Reading the interface between a minibinder and a Stenotrophomonas DUF4189 protein

The target, a DUF4189 domain-containing protein from Stenotrophomonas: MRKLVVLALLSALVSCGGSGPKVWRVVAKQGDFHFVEIDERFAGNADVIGRAVADVCKEKRFCFVGVWSSKDRTPSALPMSDDAVATQLASYRQNTSTGLQKLMLKCGRFAGQDESTCFSD

The starting design, a 63-residue minibinder: QEKGKSRRQRLQDALDAQDSPEERAELFHKLVAEKGADPEEIASFEEAAKMSAEERVAILLTL

Computed backbone of the complex, before any changes:
């Protein structure tokens, strides 16, 4: 008949089924290049980005990662569009045979950035 | 002049213009060195002989 209201408590609890929070995910891979999306709440957090790329490249000899915010469109293949280039937050390169591990963050988007370890457009 | 082409497109065109995979790899390593990469970074990329031109561009854009 009429009004019923509220008692809505629903969904809020939905997350309890997940196998863990998804702060980042691998959207796609092409060769050794991994396209990673990070939740926009952490898009300015260099520590979270560092953990993401380390986890993605764990146990890999060659590993390249590009990182994008969930607010933007993460590419799923190369070549990237110009928009994907403009919105990229981070780039990571790893080669365990030479000891290379280099994370570059987009200049001007992270506090306390070292100019020698950031990239620009 | 090359107005109208993005840096991504210019790098892609330069790599695509090479006649062989070996010449493409040589150009890539030269560009990496010109961006000031240290020898360890250059050596690391020498082992990546199977990288596509598109992968090389993606790396060059973030050196």
């Amino acid at each position: 008949m009429r009004k019923l209201v509220v008692l809505a408590l629903l969904s809020a609890l939905v997350s309890c089924g997940g196998s863990g929070p998804k702060v980042w995910r691998v959207v796609a891979k092409q060769g050794d290049f991994h396209f990673v999306e990070i939740d926009e709440r952490f898009a300015g957090n260099a520590d979270v980005i560092g953990r993401a790329v380390a986890d993605v490249c764990k146990e890999k000899r060659f590993c390249f990662v590009g990182v994008w915010s969930s607010k933007d469109r993460t590419p799923s293949a190369l070549p990237m569009s110009d928009d994907a280039v403009a919105t990229q937050l981070a780039s990571y390169r790893q080669n365990t045979s030479t000891g290379l591990q280099k994370l570059m963050l987009k200049c001007g988007r992270f506090a306390g950035q070292d100019e020698s370890t950031c990239f620009s457009d | 002049q090359e107005k109208g082409k993005s840096r991504r497109q210019r790098l892609q065109d330069a790599l695509d213009a090479q006649d062989s995979p070996e010449e493409r790899a040589e150009l890539f390593h030269k560009l990496v060195a010109e961006k000031g990469a240290d020898p360890e970074e250059i050596a690391s990329f020498e082992e990546a002989a199977k990288m596509s031109a598109e992968e090389r561009v993606a790396i060059l854009l973030t050196l």

The site spans target strands bearing F33, F62, F64, S91 and R93, neighbouring loops with R61, L78, P79 and L100, and a helix carrying D82 and V85. The binder lays its fourth helix across this surface, with further contacts from helices 1 and 3 and its loops.

Every structure and outcome here is computed, so binding is predicted rather than measured. All substitutions are in the binder, and each variant is built on and compared with the reference, the best design so far.

Q: Binder E47, in helix 3, forms a salt bridge with target R61 and rests against target F62. Pick the word for the E47V variant's predicted binding: stronger or weaker?

A: Neither; about equal. Valine gives up the salt bridge but still meets F62, so that charge pair seems dispensable here. The starting design remains the reference.

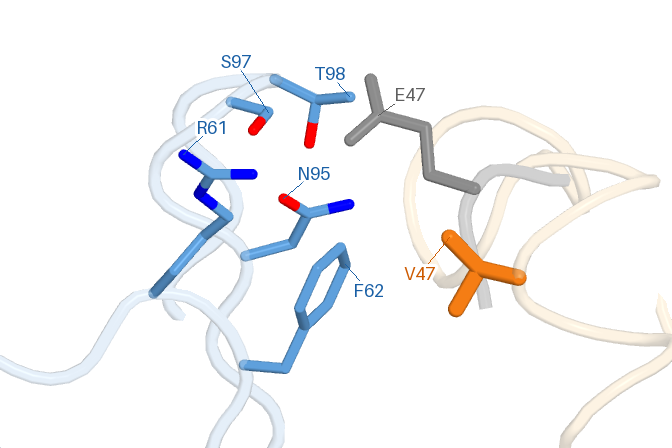
E47V near target R61, F62 and N95, with the old side chain gray, the new one orange and target residues blue. Each close-up shows one of several predicted models, with close polar atoms joined by dashes; a bond that most other predictions lack is treated as absent in the text.

Q: Binder H29, in helix 2, has no lasting contact with the target. Would H29Y be a stronger or a weaker candidate in the model?

A: Stronger, it seems, and it becomes the reference. Tyrosine makes no lasting contact either, but binder I42 now reaches target F64 and binder A43 reaches target F62, although binder E55 comes near the like-charged target D32. The effect is presumably indirect, perhaps through how the binder's own fold positions its loop.

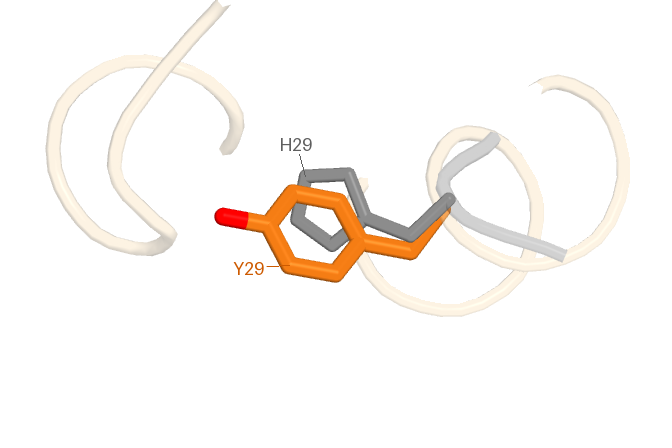
H29Y, with no target residue close enough to draw.

Q: Binder E47 now hydrogen-bonds to target N95 as well as meeting R61 and F62, while binder I59, in helix 4, lies against target F64. Do E47Y and I59L together do anything to predicted binding?

A: Yes, they weaken it greatly. Tyrosine keeps only F62, while leucine holds F64 and adds target R93. Binder F45 finds target L100, but binder E41 and I42 lose their backbone hydrogen bonds to target T98 and N95, and I42 leaves F64. The bulky ring may displace this loop, though either substitution could be responsible.

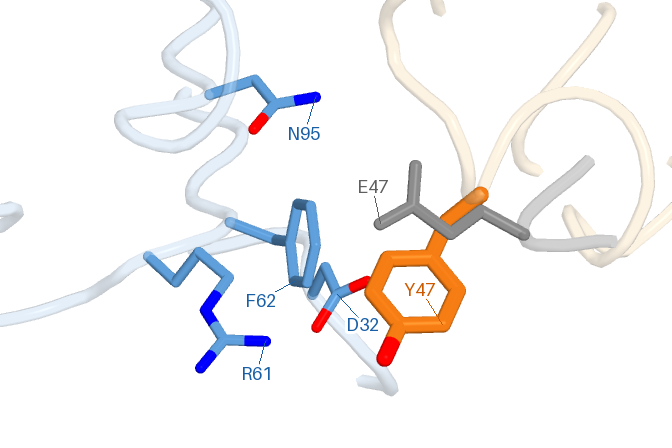
E47Y with target D32, R61, F62 and N95.

Q: Binder E54, in helix 4, sits against target L78 and P79. Sort E54K into a predicted bin: stronger binder, weaker binder or no change.

A: Weaker binder, by a wide margin. Lysine touches the same residues, while binder A58 gains target L78 and binder R8 loses target V85. These small shifts hardly explain the drop; the charge reversal may matter.

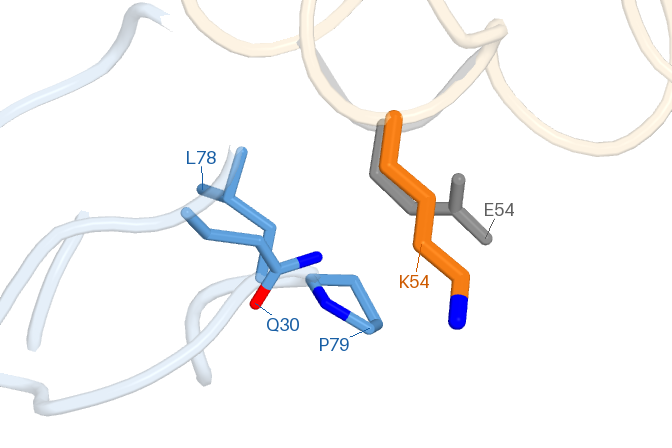
E54K with target Q30, L78 and P79.

Q: In the loop, binder E41 touches target L100 and bonds through its backbone to target T98. Binder I42 nestles among target F64, R93 and L100, its backbone bonded to N95. Are E41P and I42E together expected to damage the interface?

A: Yes, binding likely suffers badly, and the model cannot place the binder reliably. Proline restricts the backbone and lacks an amide hydrogen, while glutamate brings charge to a largely greasy spot. Either could unseat the loop.

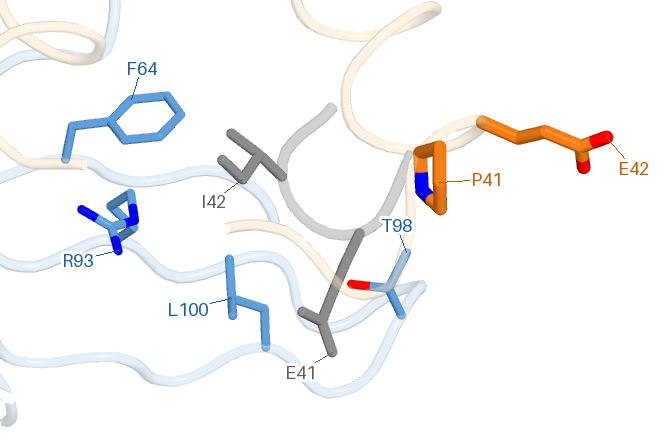
E41P and I42E laid onto the earlier design's pose, with target F64, R93, T98 and L100.

Q: Binder Q12, in helix 1, only grazes target P79. How would you rate Q12R for predicted binding?

A: Harmful, most likely. Arginine finds no stable partner, and distant binder L63 slips off target R93. The local contacts offer no clear reason.

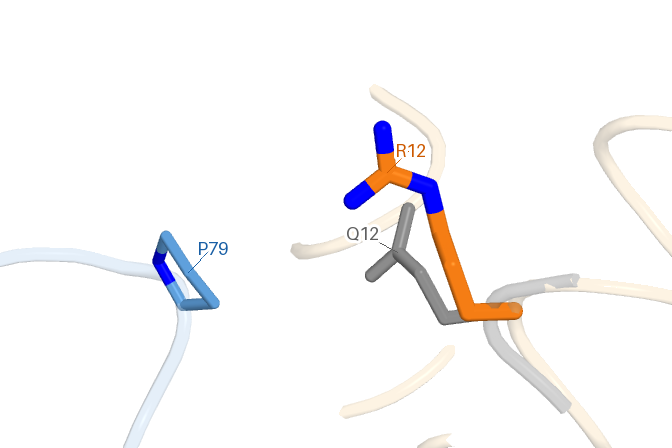
Q12R beside target P79.

Q: Binder I42 lies among target F64, R93 and L100, and binder E47 meets target R61, F62 and N95. With I42V and E47M, is predicted binding stronger or weaker?

A: Much weaker. Valine only brushes R93, N95 and L100, and methionine keeps just F62. The backbone bond to N95 passes to binder E41, while binder A43 and M51 leave target F62 and F64. A shorter side chain at 42 may underfill its niche, but its share cannot be separated from that of E47M.

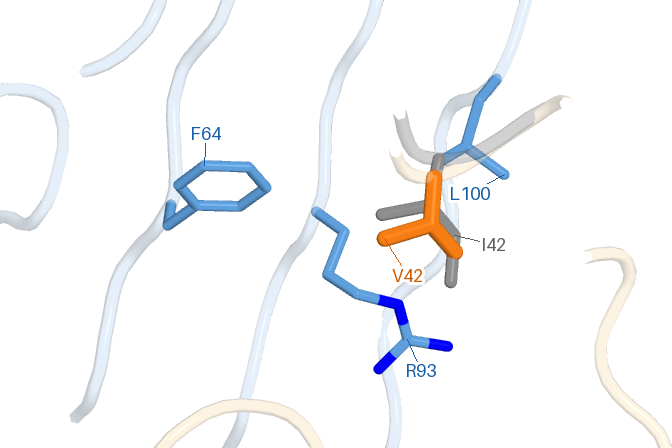
I42V with target F64, R93 and L100.

Q: Binder E47 still pairs with target R61 and touches F62 and N95; binder R56, in helix 4, has no regular target partner. Would E47D with R56L make a stronger or a weaker candidate in the model?

A: Far stronger, it seems, and both pass into the new reference. Aspartate keeps R61 and F62 but drops N95, and leucine stays off the target. Binder T62 gains a hydrogen bond to target R93 as binder L63 loosens from it. A shorter acid may hold the salt bridge with less flexibility, or leucine may steady the helix and remove an unhelpful positive charge. Neither is tested alone.

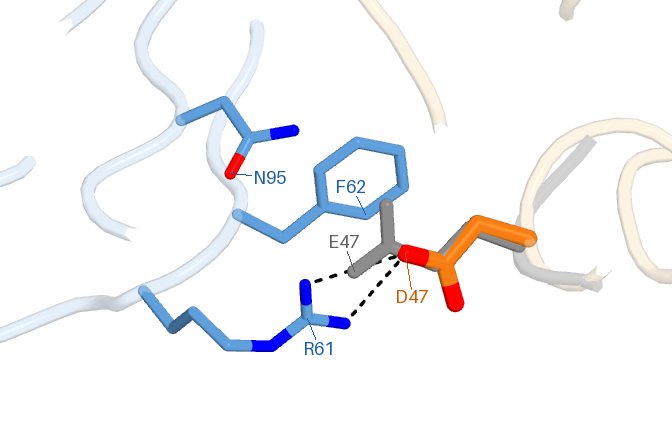
E47D with target R61, F62 and N95.

Q: Binder R8, in helix 1, forms a salt bridge with target D82, bonds to the target M80 backbone and leans on V85. Binder I42 occupies its niche by target F64, R93 and L100. Do R8Q and I42E change predicted binding at all?

A: Yes, they weaken it. Glutamine retains only the M80 bond. Glutamate keeps the backbone bond to target N95 and forms a salt bridge with R93, but loses F64 and L100, and binder T62 loses its bonds to R93. The new charge pair apparently cannot repay the combined losses.

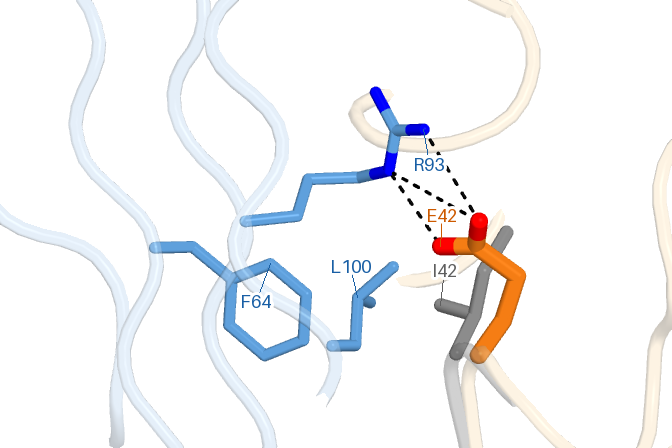
I42E with target F64, R93 and L100.

Q: In helix 4, binder E54 touches target L78 and P79, and binder A58 touches target F33. Where does E54D with A58V fall in the predictions: stronger, weaker or no change?

A: No real change, so the reference stands. Aspartate keeps the same partners, and valine adds target L78 and M80, while binder T62 loses a hydrogen bond to target R93. Gains and losses may cancel. Unlike lysine, aspartate preserves the negative charge at 54.

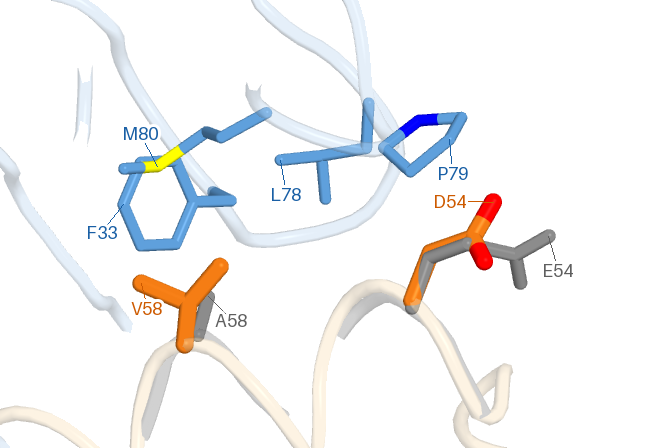
E54D and A58V with target F33, L78, P79 and M80.

Q: Binder E55, also in helix 4, rests on target L78, and binder A58 on target F33. Can you tell whether E55R with A58R damages the modelled interface?

A: Yes, binding likely suffers severely, with no trustworthy placement of the binder. Two long, charged side chains probably fit poorly against this nonpolar patch, particularly where only an alanine sat, though their effects are not separated.

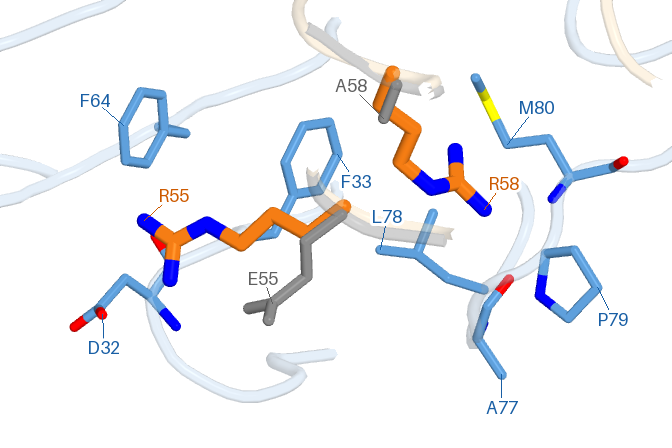
E55R and A58R laid onto the earlier design's pose, with target D32, F33, F64 and L78 among the residues drawn.

Q: Binder L63, the C-terminal residue, skims target R93, M104, C118 and F119. How does L63V rate for predicted binding?

A: Neutral, most likely, and it is not kept. Valine just brushes R93, suggesting that leucine's glancing contacts contribute little.

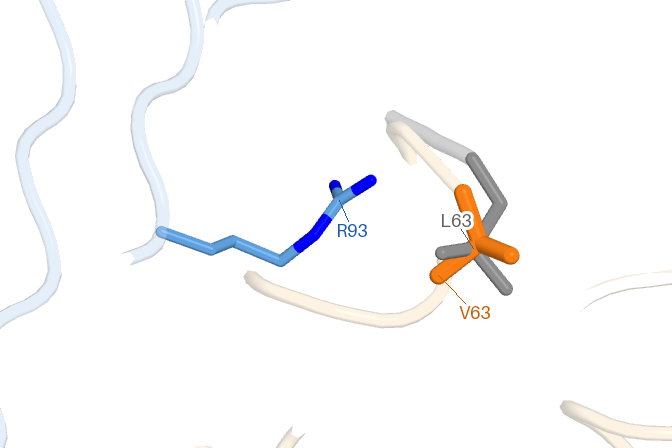
L63V beside target R93.

Q: Binder E55 leans on target L78. Which word suits the E55D variant's predicted binding: stronger or weaker?

A: Neither; about equal, and the reference stays. Aspartate only grazes target Q30, F33 and L78, while binder A58 picks up L78, perhaps making up for the shorter reach.

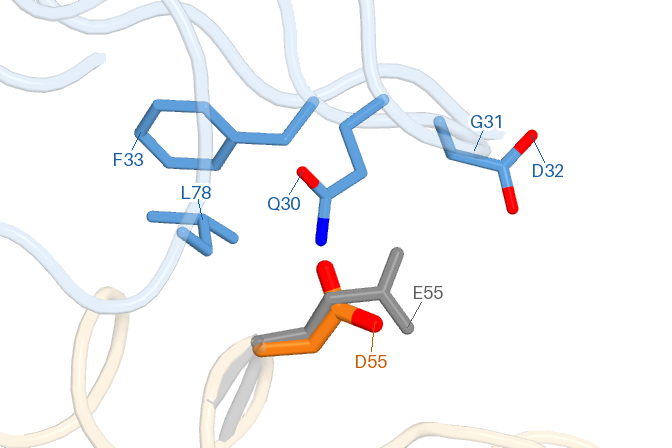
E55D with target Q30, G31, D32, F33 and L78.

Q: Binder L63 lies lightly against target R93, M104, C118 and F119. Would L63I be a stronger or a weaker candidate in the model?

A: Neither; it seems equivalent and is set aside. Isoleucine settles more firmly on R93, but a closer contact at the chain's end apparently earns little.

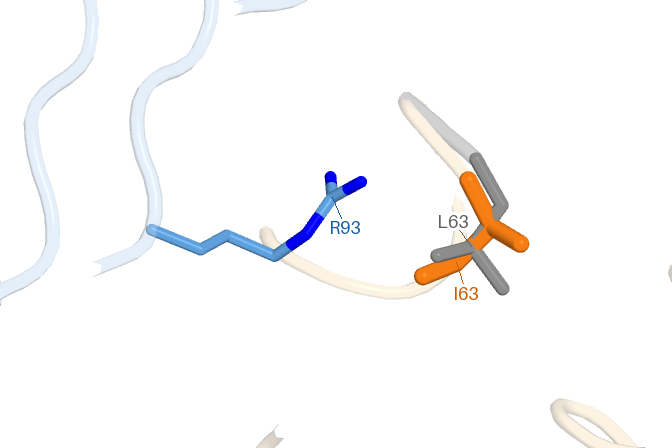
L63I beside target R93.

Q: Binder R8 engages target M80, D82 and V85, and binder L63 keeps its light touch around target R93. Do R8K and L63M do anything to predicted binding?

A: Not really; the pair is neutral and is not kept. Lysine reproduces arginine's contacts, and methionine skims R93 and F119. Binder A58 gains target L78, while binder T62 loses its backbone bond to R93. Either long cation seems able to serve D82.

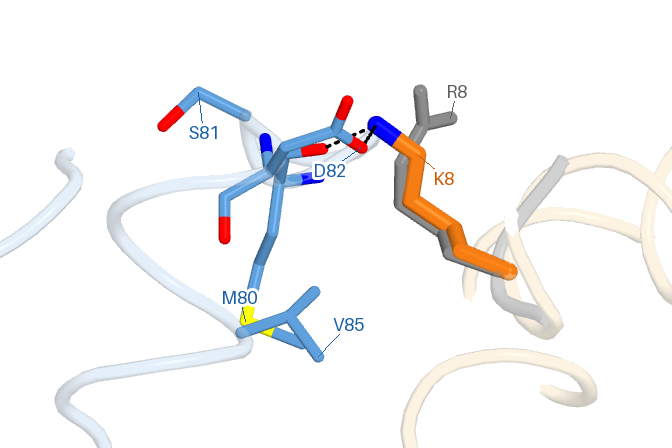
R8K with target M80, S81, D82 and V85.

Q: Binder E41 meets target T98 and L100, and binder D47 meets target R61 and F62. Sort E41M with D47F by predicted binding: stronger, weaker or no change.

A: Much weaker. Methionine lies on target R93 and L100 without the T98 bond, and phenylalanine keeps only F62. Binder I42 loses target F64, R93 and N95, with binder S44 now bonding to N95. The loop seems to slip, echoing the other variants with a large residue at 47, though each carries a second substitution.

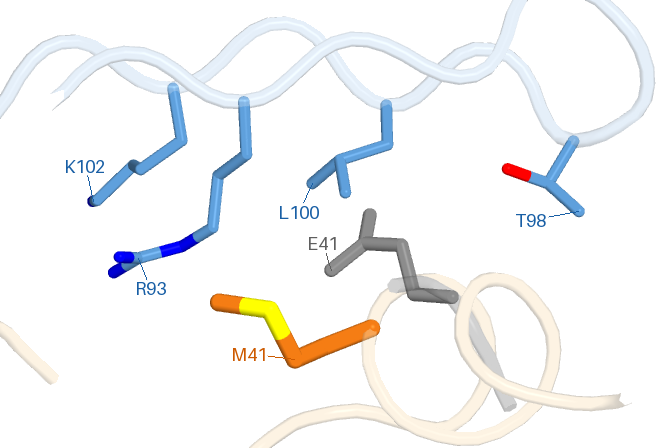
E41M with target R93, T98, L100 and K102.

Q: Binder I42 sits among target F64, R93 and L100, and binder L61, in helix 4, touches target V85. Are I42Y and L61F together predicted to damage the interface?

A: Yes, binding likely suffers heavily, and no dependable arrangement of the complex emerges. One or both rings may be too large for spaces that suit branched aliphatic side chains.

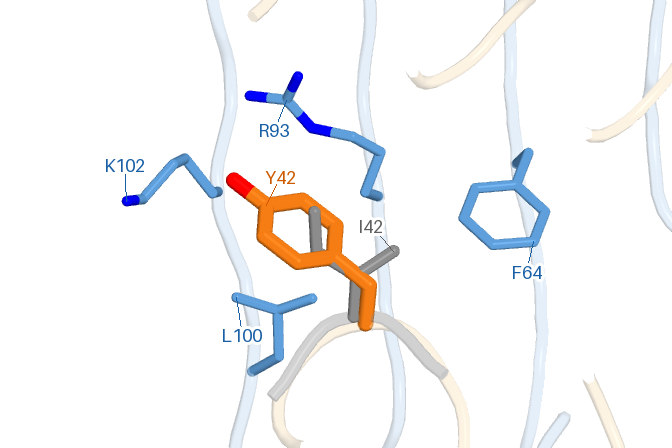
I42Y with target F64, R93, L100 and K102.

Q: Binder E41 bonds through its backbone to target T98 and touches target L100. What rating would you give E41Q for predicted binding?

A: Neutral, most likely, leaving the reference unchanged. Glutamine keeps the T98 bond and loses L100, suggesting that neither the charge nor that side-chain contact is essential.

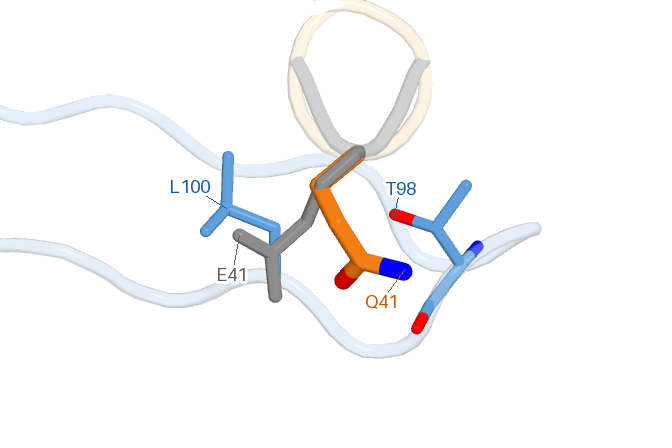
E41Q with target T98 and L100.

Q: Binder E41 lies at target T98 and L100, and binder E54 at target L78 and P79. With E41L and E54K, is predicted binding stronger or weaker?

A: Far weaker. The binder docks differently, with leucine on target F33 and F64 and lysine paired with target D82. E54K alone already caused a large predicted drop on an earlier reference, so leucine's part is uncertain.

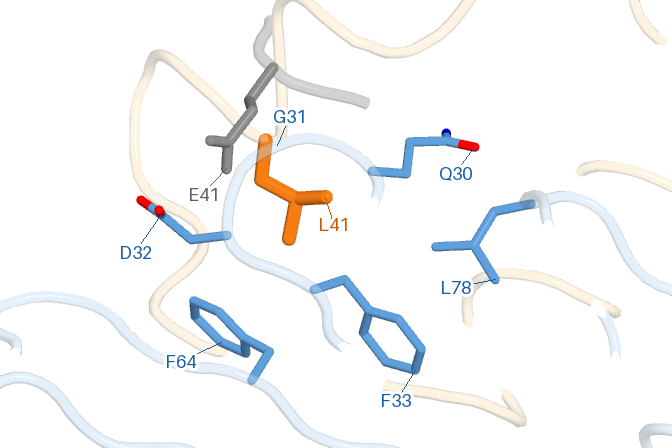
E41L with the old binder laid onto the new pose, showing target Q30, G31, D32, F33, F64 and L78.

The best design carries H29Y, E47D and R56L, has a confidently modelled interface, and is predicted to bind far better than the start: QEKGKSRRQRLQDALDAQDSPEERAELFYKLVAEKGADPEEIASFEDAAKMSAEELVAILLTL

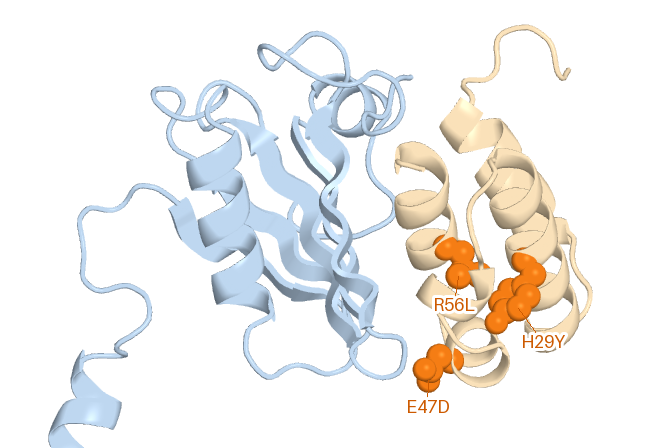
The whole final complex, with the target pale blue, the binder pale orange and side chains that differ from the start as orange spheres.

What does this target want? The predictions favor nonpolar cover for target F33, F62 and F64, supplied by binder I42, A43, M51, A58 and I59. Isoleucine looks best at 42, with loop backbone bonds to target N95 and T98, although every replacement there came with another substitution. Position 41 accepts glutamate or glutamine, and 58 suits a small residue, alanine or valine.

Around that patch, the predictions favor a long cation at binder 8 for target D82, a short acid at 47 near target R61, and acids at 54 and 55. Binder L61 covers target V85, and binder T62 hydrogen-bonds to target S91 and R93, though T62 itself is never varied. Position 63 tolerates several nonpolar side chains. Away from the interface, Y29 helps in the model, and L56 is favored together with D47.

The predictions disfavor lysine at 54 and arginine at 12. On the evidence of paired substitutions only, they also argue against arginines at 55 and 58, bulky residues at 47, aromatic rings at 42 and 61, and proline at 41.